# Reading a Helical Binder Against a LytTR Domain

The surface this binder covers is a greasy stripe with charged edges, built from a helix near the target's C-terminal end and the strand and loop beside it. The target is a LytTR family DNA-binding domain-containing protein from Peptostreptococcaceae; LytTR domains are known for binding DNA in bacterial gene regulators. The binder is a 91-residue minibinder. Its structures and its binding verdicts are all computed; nothing here is measured in a laboratory.

Target sequence: MQKETITIHTLNEVYKINGTMSNIEKEIDCSRFFRCHKSFLVNLEHVKSIKQYVAILENSKEVPVSRYRFKETKDKFFDLIEEKLC

Starting binder sequence: SNENRKVIRRMFRILRMMFRNLSSEQKELLKEEVQKEEESEIEIVANQAIKAVMAGDMDGFEELLENMSEDDQFEVFIKALKKMKEIKKLL

Predicted structure:
Amino acid sequence: MQKETITIHTLNEVYKINGTMSNIEKEIDCSRFFRCHKSFLVNLEHVKSIKQYVAILENSKEVPVSRYRFKETKDKFFDLIEEKLC
Amino acid sequence: SNENRKVIRRMFRILRMMFRNLSSEQKELLKEEVQKEEESEIEIVANQAIKAVMAGDMDGFEELLENMSEDDQFEVFIKALKKMKEIKKLL
Repeated sequence: MQKETITIHTLNEVYKINGTMSNIEKEIDCSRFFRCHKSFLVNLEHVKSIKQYVAILENSKEVPVSRYRFKETKDKFFDLIEEKLC
Repeated sequence: SNENRKVIRRMFRILRMMFRNLSSEQKELLKEEVQKEEESEIEIVANQAIKAVMAGDMDGFEELLENMSEDDQFEVFIKALKKMKEIKKLL
């Protein structure tokens, strides 16, 4: 199993941990976190906007969104908004 | 027609649902808020978008946004969403 550095974006901090993305996704709350890039997880609750190939956080930091994952990242953002309305 | 129009319609439905969840008093506050003069074009369009949502006018909402870039459409949506969320906190 190859270990990689995983970057987790929260509101005020960026955490870098060692592990596999598969193990991290397994333990994290998937309704709130989304793998928007090969090496990045973003907390969708802290995303204020999405532009082409970046998610902009409430603290104005930018998280890369891969082209392959861009449509799904936007869809997950809309899904979260809709979930909170119910 | 295209994927962009589907996204615009989803934006409308989200904002319409938020509007319907407002109390009558909150709806009046929103009506007053969208009449205020704004300096930025995105904020002006966001107020117009909210007016279309309050009227249930999906076609008007589409016409308003369809000639904007996708990034500007999303910015308008975020501004409209934020305004309704702030109204929701009142009362």

On the target, Phe77, Phe78, Ile81 and Leu85 make the greasy stripe. Asp75, Asp79 and Glu82 add negative charge, while Lys51 and Lys74 add positive charge near Ile50 and Gln52. The binder meets this surface with its first and fifth helices. Each variant below is built on the parent, the best design so far, and replaces it only if predicted to be better. When edits travel together, the outcome belongs to the set.

## 1. Met18 to Phe, Asn21 to Val, Asp71 to Glu, Phe77 to Met

With respect to the target, is this four-edit variant predicted to bind more tightly than the parent? In the parent, Met18 packs against target Leu85, and Asn21 only grazes it. Asp71 packs on Lys51 and hydrogen-bonds to the backbone of Gln52, while Phe77 covers Phe78 and Ile81.

Result: No; predicted binding is far weaker, and the parent stays. The model gives no trustworthy pose, so the new contacts are unknown. One possible factor is Val21, which cannot offer the polar side chain that Asn21 has. The set does not show which edit matters most.

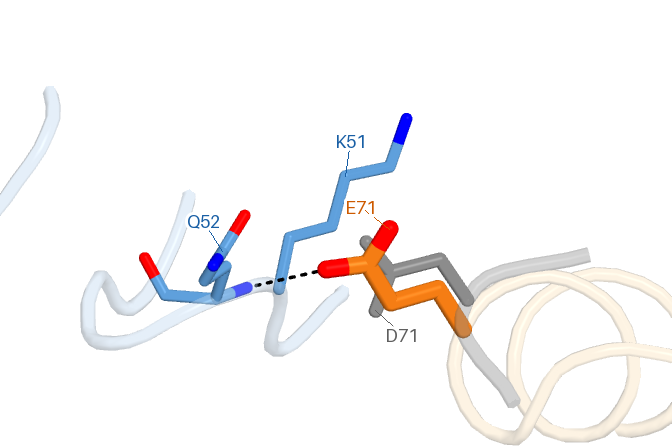
Close-up of Asp71 to Glu, with the old side chain gray, the new one orange and target residues Lys51 and Gln52 blue. Throughout, dashed lines are the polar contacts of just the one model drawn; the discussion ignores those that don't recur across predictions.

## 2. Val7 to Thr

Would ordering Val7 to Thr give a better binder than the parent, as far as prediction can tell? Val7, on helix 1, packs against target Phe78.

Result: No, an equivalent binder is predicted, and the parent stays. Thr7 still packs on Phe78. The two side chains are similar in size, which probably explains why the exchange is tolerated.

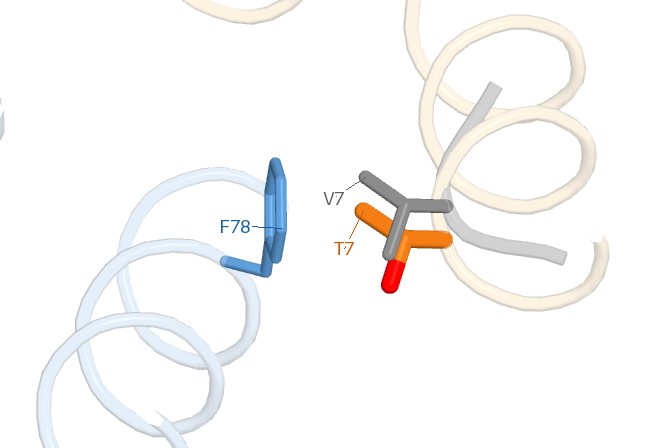
Close-up of Val7 to Thr, with target residue Phe78.

## 3. Glu28 to Ala

Should Glu28 to Ala be prioritized when choosing which binders to make? Glu28 sits on helix 2 and has no steady contact with the target.

Result: No particular reason; predicted binding is essentially unchanged, and the parent stays. Ala28 has no steady target contact either. Removing a charge here likely matters little because the target is not within its reach.

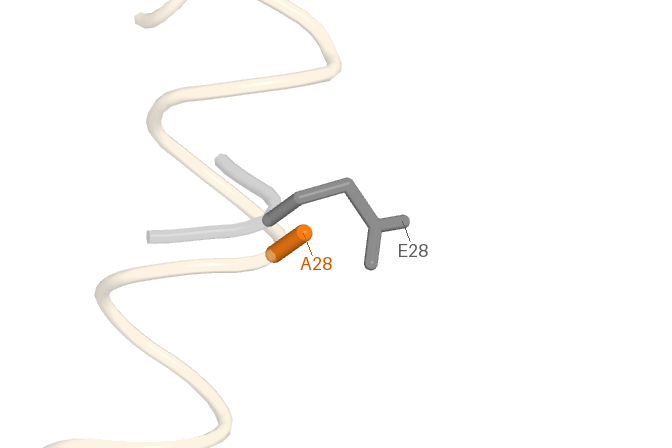
Close-up of Glu28 to Ala, where no target residue is close enough to be drawn.

## 4. Glu70 to Arg, Phe77 to Ile

True or false: pairing Glu70 to Arg with Phe77 to Ile makes the binder a weaker predicted binder of the target. Both residues lie on helix 5. Glu70 makes marginal contact with Gln52 and Lys74; Phe77 packs on Phe78 and Ile81.

Result: True, it is predicted to become much weaker, so the parent stays. No dependable pose emerges. Arg70 would bring positive charge near the target's Lys74, a plausible source of repulsion, but the pair leaves the two edits' shares unresolved.

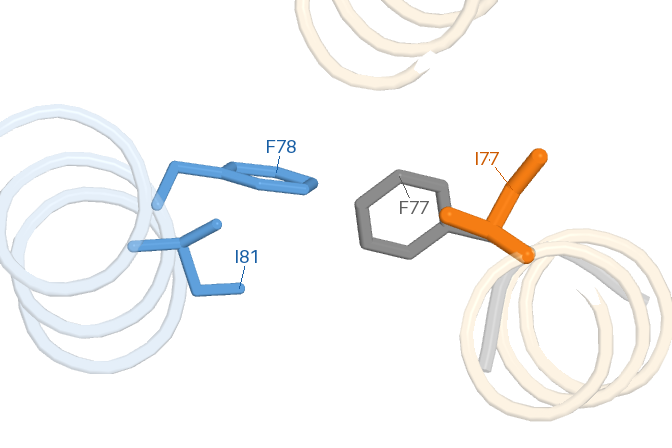
Close-up of Phe77 to Ile, with the variant laid onto the earlier design's pose and target residues Phe78 and Ile81 shown.

## 5. Glu3 to Trp, Arg10 to Asn, Ile14 to Leu, Asp71 to Gln

Does this variant bind the target more tightly than the parent, by prediction? Glu3 has a fleeting contact with Lys71. Arg10 forms salt bridges with Asp75, Asp79 and Glu82 and lies on Phe78. Ile14 packs on Phe78 and Glu82, and Asp71 holds Lys51 and the backbone of Gln52.

Result: No; predicted binding is far weaker, and the parent stays. The interface cannot be placed reliably. Asn10 has no charge with which to answer the three acidic residues, a likely cost, though three other edits share the result.

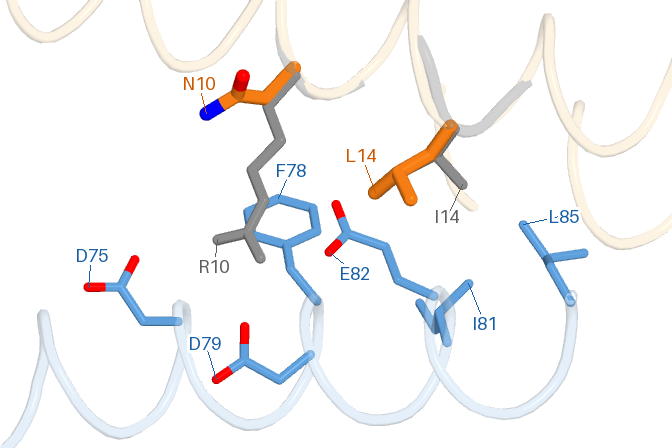
Close-up of Arg10 to Asn and Ile14 to Leu, with the variant laid onto the earlier design's pose and target residues Asp75, Phe78, Asp79, Ile81, Glu82 and Leu85 shown.

## 6. Ile14 to Leu, Met17 to Arg, Glu70 to Asp, Phe74 to Glu

Would ordering this set give a better binder than the parent, going by prediction? Ile14 packs on Phe78 and Glu82, and Met17 on Leu85. Glu70 makes only slight contact with Gln52 and Lys74. Phe74 covers Ser49, Ile50, Phe77 and Phe78.

Result: No, a worse binder is predicted, and the parent stays. The variant's pose is too uncertain to read contacts from. Arg17 and Glu74 put charge where greasy side chains sat against greasy neighbors, which probably hurts, but the edits are not separated.

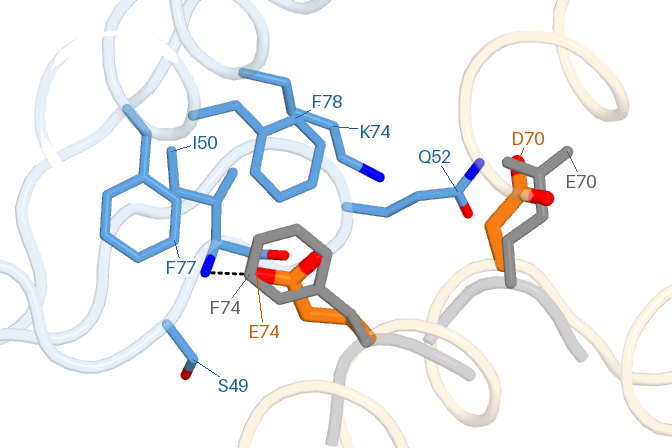
Close-up of Phe74 to Glu and Glu70 to Asp, with target residues Ser49, Ile50, Gln52, Lys74, Phe77 and Phe78.

## 7. Met18 to Gly, Leu81 to Asn

Should this pair be prioritized when choosing binders to make? Met18 packs on Leu85 from helix 1, and Leu81 packs on Ile81 of the target from helix 5.

Result: No, deprioritize it; predicted binding falls, and the parent stays. The model does not settle on a credible interface. Gly18 has no side chain to cover Leu85 and Asn81 is polar beside Ile81, so lost greasy contact is the likely theme, with the shares unknown.

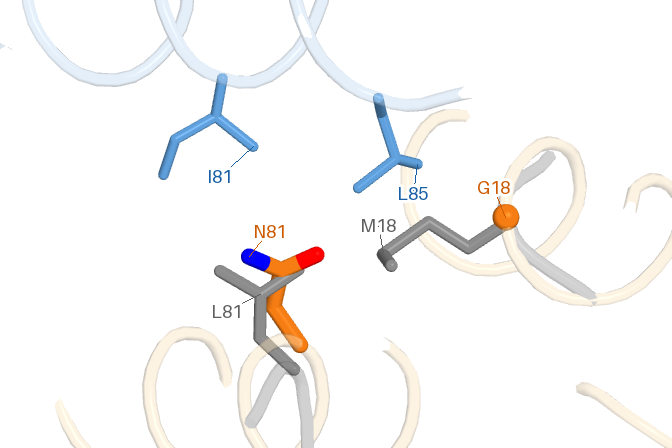
Close-up of Leu81 to Asn and Met18 to Gly, with target residues Ile81 and Leu85.

## 8. Arg10 to Glu, Asn21 to Gln

True or false: this pair makes the binder a weaker predicted binder of the target. Arg10 bridges to Asp75, Asp79 and Glu82 while lying on Phe78; Asn21 lightly touches Leu85.

Result: True, it is predicted to become much weaker, and the parent stays. No firm pose is found. Glu10 would face three residues of its own negative charge, so repulsion is a strong suspect, although Gln21 changes too.

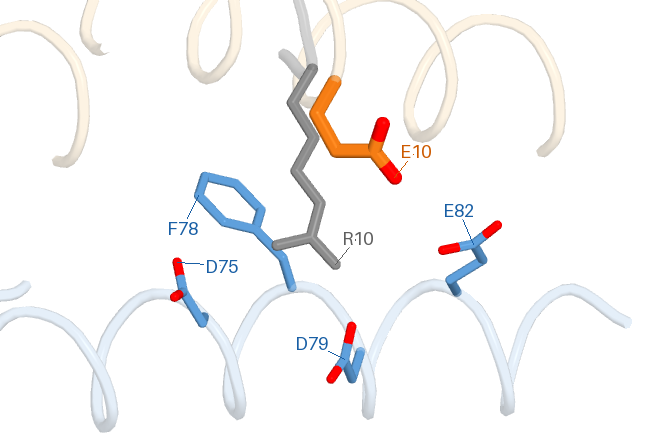
Close-up of Arg10 to Glu, with target residues Asp75, Phe78, Asp79 and Glu82.

## 9. Val7 to Thr, Met18 to Ala

Does the variant with both edits bind more tightly than the parent, by prediction? Val7 packs on Phe78, and Met18 on Leu85.

Result: Yes, it is predicted to bind more tightly, and it becomes the parent, carrying Thr7 and Ala18. Both new residues keep their predecessors' contacts. Because Thr7 alone changes little, the smaller Ala18 is the likelier source of the gain, though it is not tested alone.

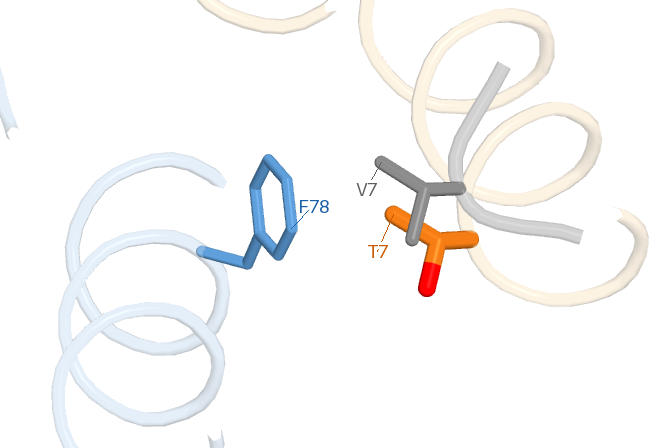
Close-up of Val7 to Thr, with target residue Phe78.

## 10. Ile14 to Arg, Asn21 to Asp, Asp71 to Glu, Phe77 to Tyr

Would ordering this set give a better predicted binder than the new parent? Ile14 packs on Phe78 and Glu82. Asn21 now hydrogen-bonds to the backbone of Leu85. Asp71 holds Lys51 and the backbone of Gln52, and Phe77 covers Phe78 and Ile81.

Result: No, a far worse binder is predicted, and the parent stays. The contacts are left undefined. Arg14 places a charge against Phe78, a plausible penalty, but four edits at once allow no single blame.

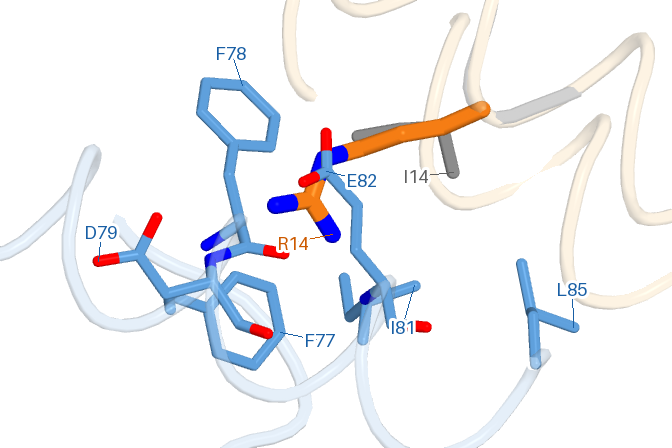
Close-up of Ile14 to Arg, with the variant laid onto the earlier design's pose and target residues Phe77, Phe78, Asp79, Ile81, Glu82 and Leu85 shown.

## 11. Met11 to Gln, Met17 to Ile, Glu75 to Lys, Phe77 to Tyr

Should this set be prioritized when choosing binders to make? Met11 packs on Phe78, Met17 on Leu85, and Phe77 on Phe78 and Ile81. Glu75 forms a salt bridge with the target's Lys51.

Result: No, deprioritize it; predicted binding falls sharply, and the parent stays. Again the pose cannot be trusted. Lys75 would swap attraction to Lys51 for repulsion, one likely contributor among four.

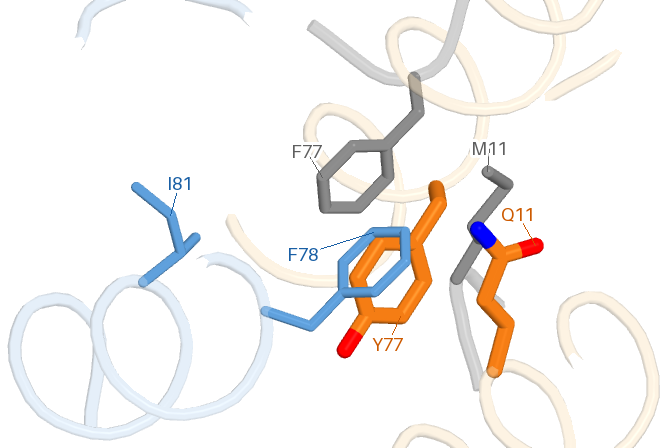
Close-up of Phe77 to Tyr and Met11 to Gln, with target residues Phe78 and Ile81.

## 12. Arg10 to Lys, Met11 to Asp

True or false: this pair makes the binder a weaker predicted binder of the target. In the parent, Arg10 packs on Phe78 and bridges to Asp79 and Glu82, while Met11 packs on Phe78.

Result: True, it is predicted to become much weaker, and the parent stays. The binding mode is unresolved. Lys10 keeps the positive charge, so Asp11, a charge set against Phe78, is the likelier problem, though this is not isolated.

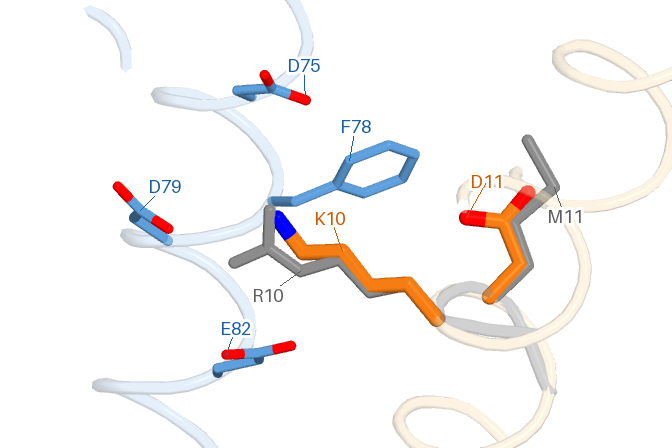
Close-up of Arg10 to Lys and Met11 to Asp, with the variant laid onto the earlier design's pose and target residues Asp75, Phe78, Asp79 and Glu82 shown.

## 13. Ile14 to Leu, Gly60 to Lys, Asp72 to Asn, Ile87 to Val

Does this variant bind more tightly than the parent, by prediction? Ile14 packs on Phe78 and Glu82. Gly60, on helix 4, and Asp72 and Ile87, on helix 5, have no steady target contact.

Result: Yes, it is predicted to bind more tightly, and all four edits enter the parent. Leu14 keeps both contacts and adds Leu85, while unedited Met17 gains Glu82. The other three new residues still lack steady contact, so Leu14's added greasy contact is the likeliest reason, without proof.

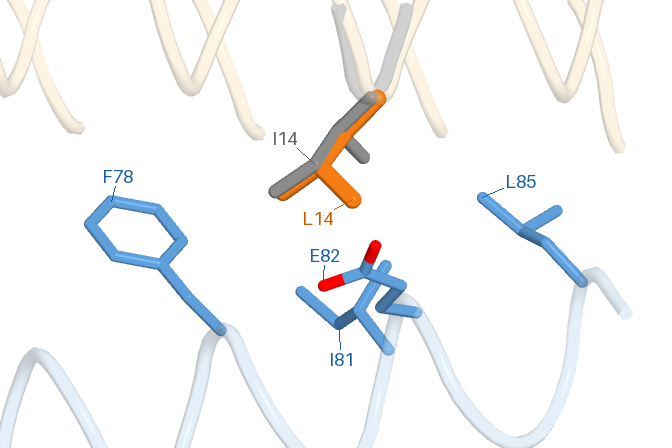
Close-up of Ile14 to Leu, with target residues Phe78, Ile81, Glu82 and Leu85.

## 14. Phe74 to Met

Would ordering Phe74 to Met give a better predicted binder than the parent? Phe74, on helix 5, packs on Ser49, Ile50, Lys74, Phe77 and Phe78.

Result: Yes, a better binder is predicted, and Met74 joins the parent. Met74 itself touches less, keeping only Ile50 and Phe78. Nearby, Glu70 gains a hydrogen bond to Gln52, and Asp71 now packs on Gln52. These polar gains may outweigh the lost aromatic contact; the edit stands alone, so the predicted gain is its own.

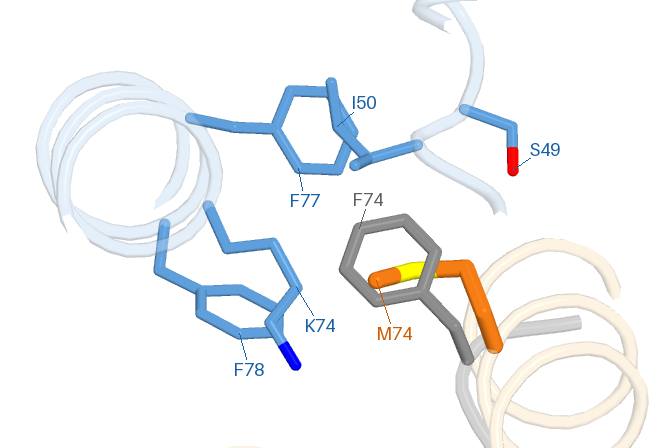
Close-up of Phe74 to Met, with target residues Ser49, Ile50, Lys74, Phe77 and Phe78.

## 15. Glu75 to His, Ile78 to Leu

Should this pair be prioritized when choosing binders to make? Glu75 forms a salt bridge with Lys51, and Ile78 packs on Phe77 of the target.

Result: No particular reason; predicted binding is about the same, and the parent stays. His75 has no steady contact, while Leu78 keeps Phe77 and adds Ser49. Glu70's bond to Gln52 and Met74's contact with Ile50 disappear. The contacts alone do not explain why the balance comes out even.

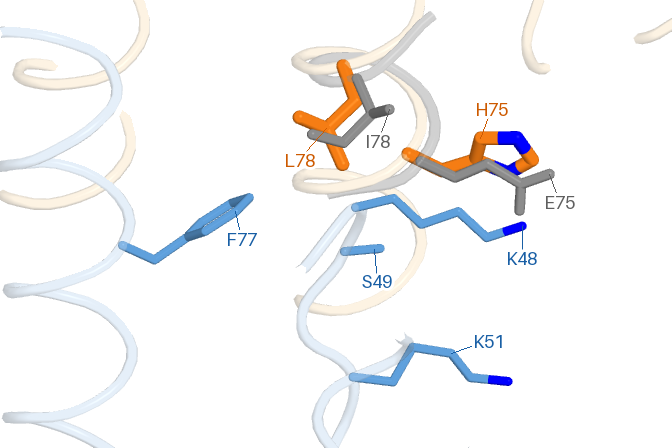
Close-up of Ile78 to Leu and Glu75 to His, with target residues Lys48, Ser49, Lys51 and Phe77.

## 16. Met11 to Gly, Leu14 to Gln, Asn21 to Arg, Asp71 to Arg

True or false: this set makes the binder a weaker predicted binder of the target. Met11 packs on Phe78, and Leu14 on Phe78, Glu82 and Leu85. Asn21 hydrogen-bonds to the backbone of Leu85. Asp71 packs on Lys51 and Gln52 and bonds to the latter's backbone.

Result: True, it is predicted to become much weaker, and the parent stays. No reliable interface remains to inspect. Arg71 would set positive charge against Lys51, a likely cost, but the set mixes several losses.

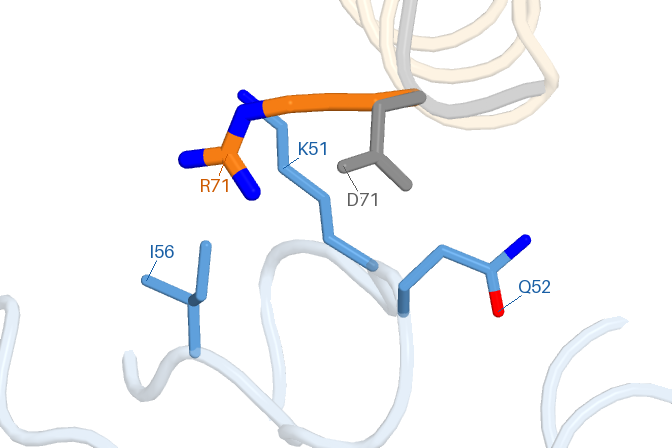
Close-up of Asp71 to Arg, with the variant laid onto the earlier design's pose and target residues Lys51, Gln52 and Ile56 shown.

## The best design and what the target wants

The best design is the parent that emerges from the Phe74 to Met variant. It differs from the start by Thr7, Leu14, Ala18, Lys60, Asn72, Met74 and Val87, and is predicted to be a far better binder.

Final binder sequence: SNENRKTIRRMFRLLRMAFRNLSSEQKELLKEEVQKEEESEIEIVANQAIKAVMAGDMDKFEELLENMSEDNQMEVFIKALKKMKEVKKLL

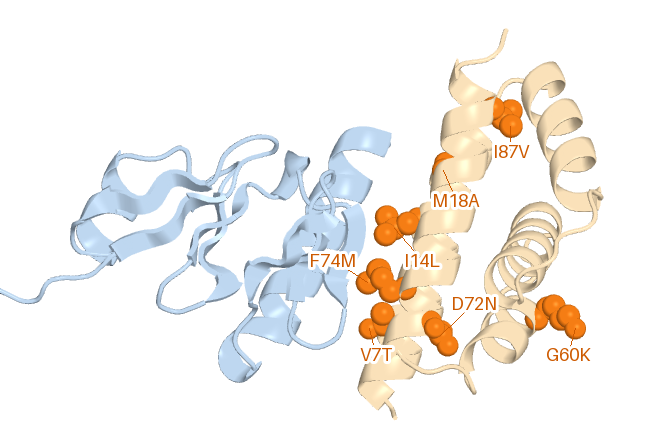
The whole final complex, with the target pale blue, the binder pale orange and the side chains that differ from the start as orange spheres.

The predictions favor a greasy helix 1 face against Phe78 and Leu85. Met11, Leu14 and Met17 supply it, and polar or charged replacements there appear only in losing sets. Position 7 accepts Val or Thr. Position 18 seems to suit small Ala, whereas Phe and Gly occur in sets that fall.

Arg10 suits the acidic patch of Asp79 and Glu82, and a negative charge there looks especially risky. Asn21 and Asp71 are best kept for their bonds to the backbones of Leu85 and Gln52; every set that changes either one loses, though neither is tested alone.

On helix 5, Met74 is the clearest lesson, since it improves on Phe by itself. Phe77 is worth keeping: Met, Ile and Tyr all sit in losing sets, so being aromatic may not be enough. Leu81 covers Ile81, and polar Asn is a doubtful substitute. Position 78 takes Ile or Leu. Glu70 and Glu75 complement Lys74 and Lys51, but His75 paired with Leu78 costs little, so the second salt bridge may be dispensable. Above all, the predictions advise against setting like charges together or placing charge on the greasy stripe.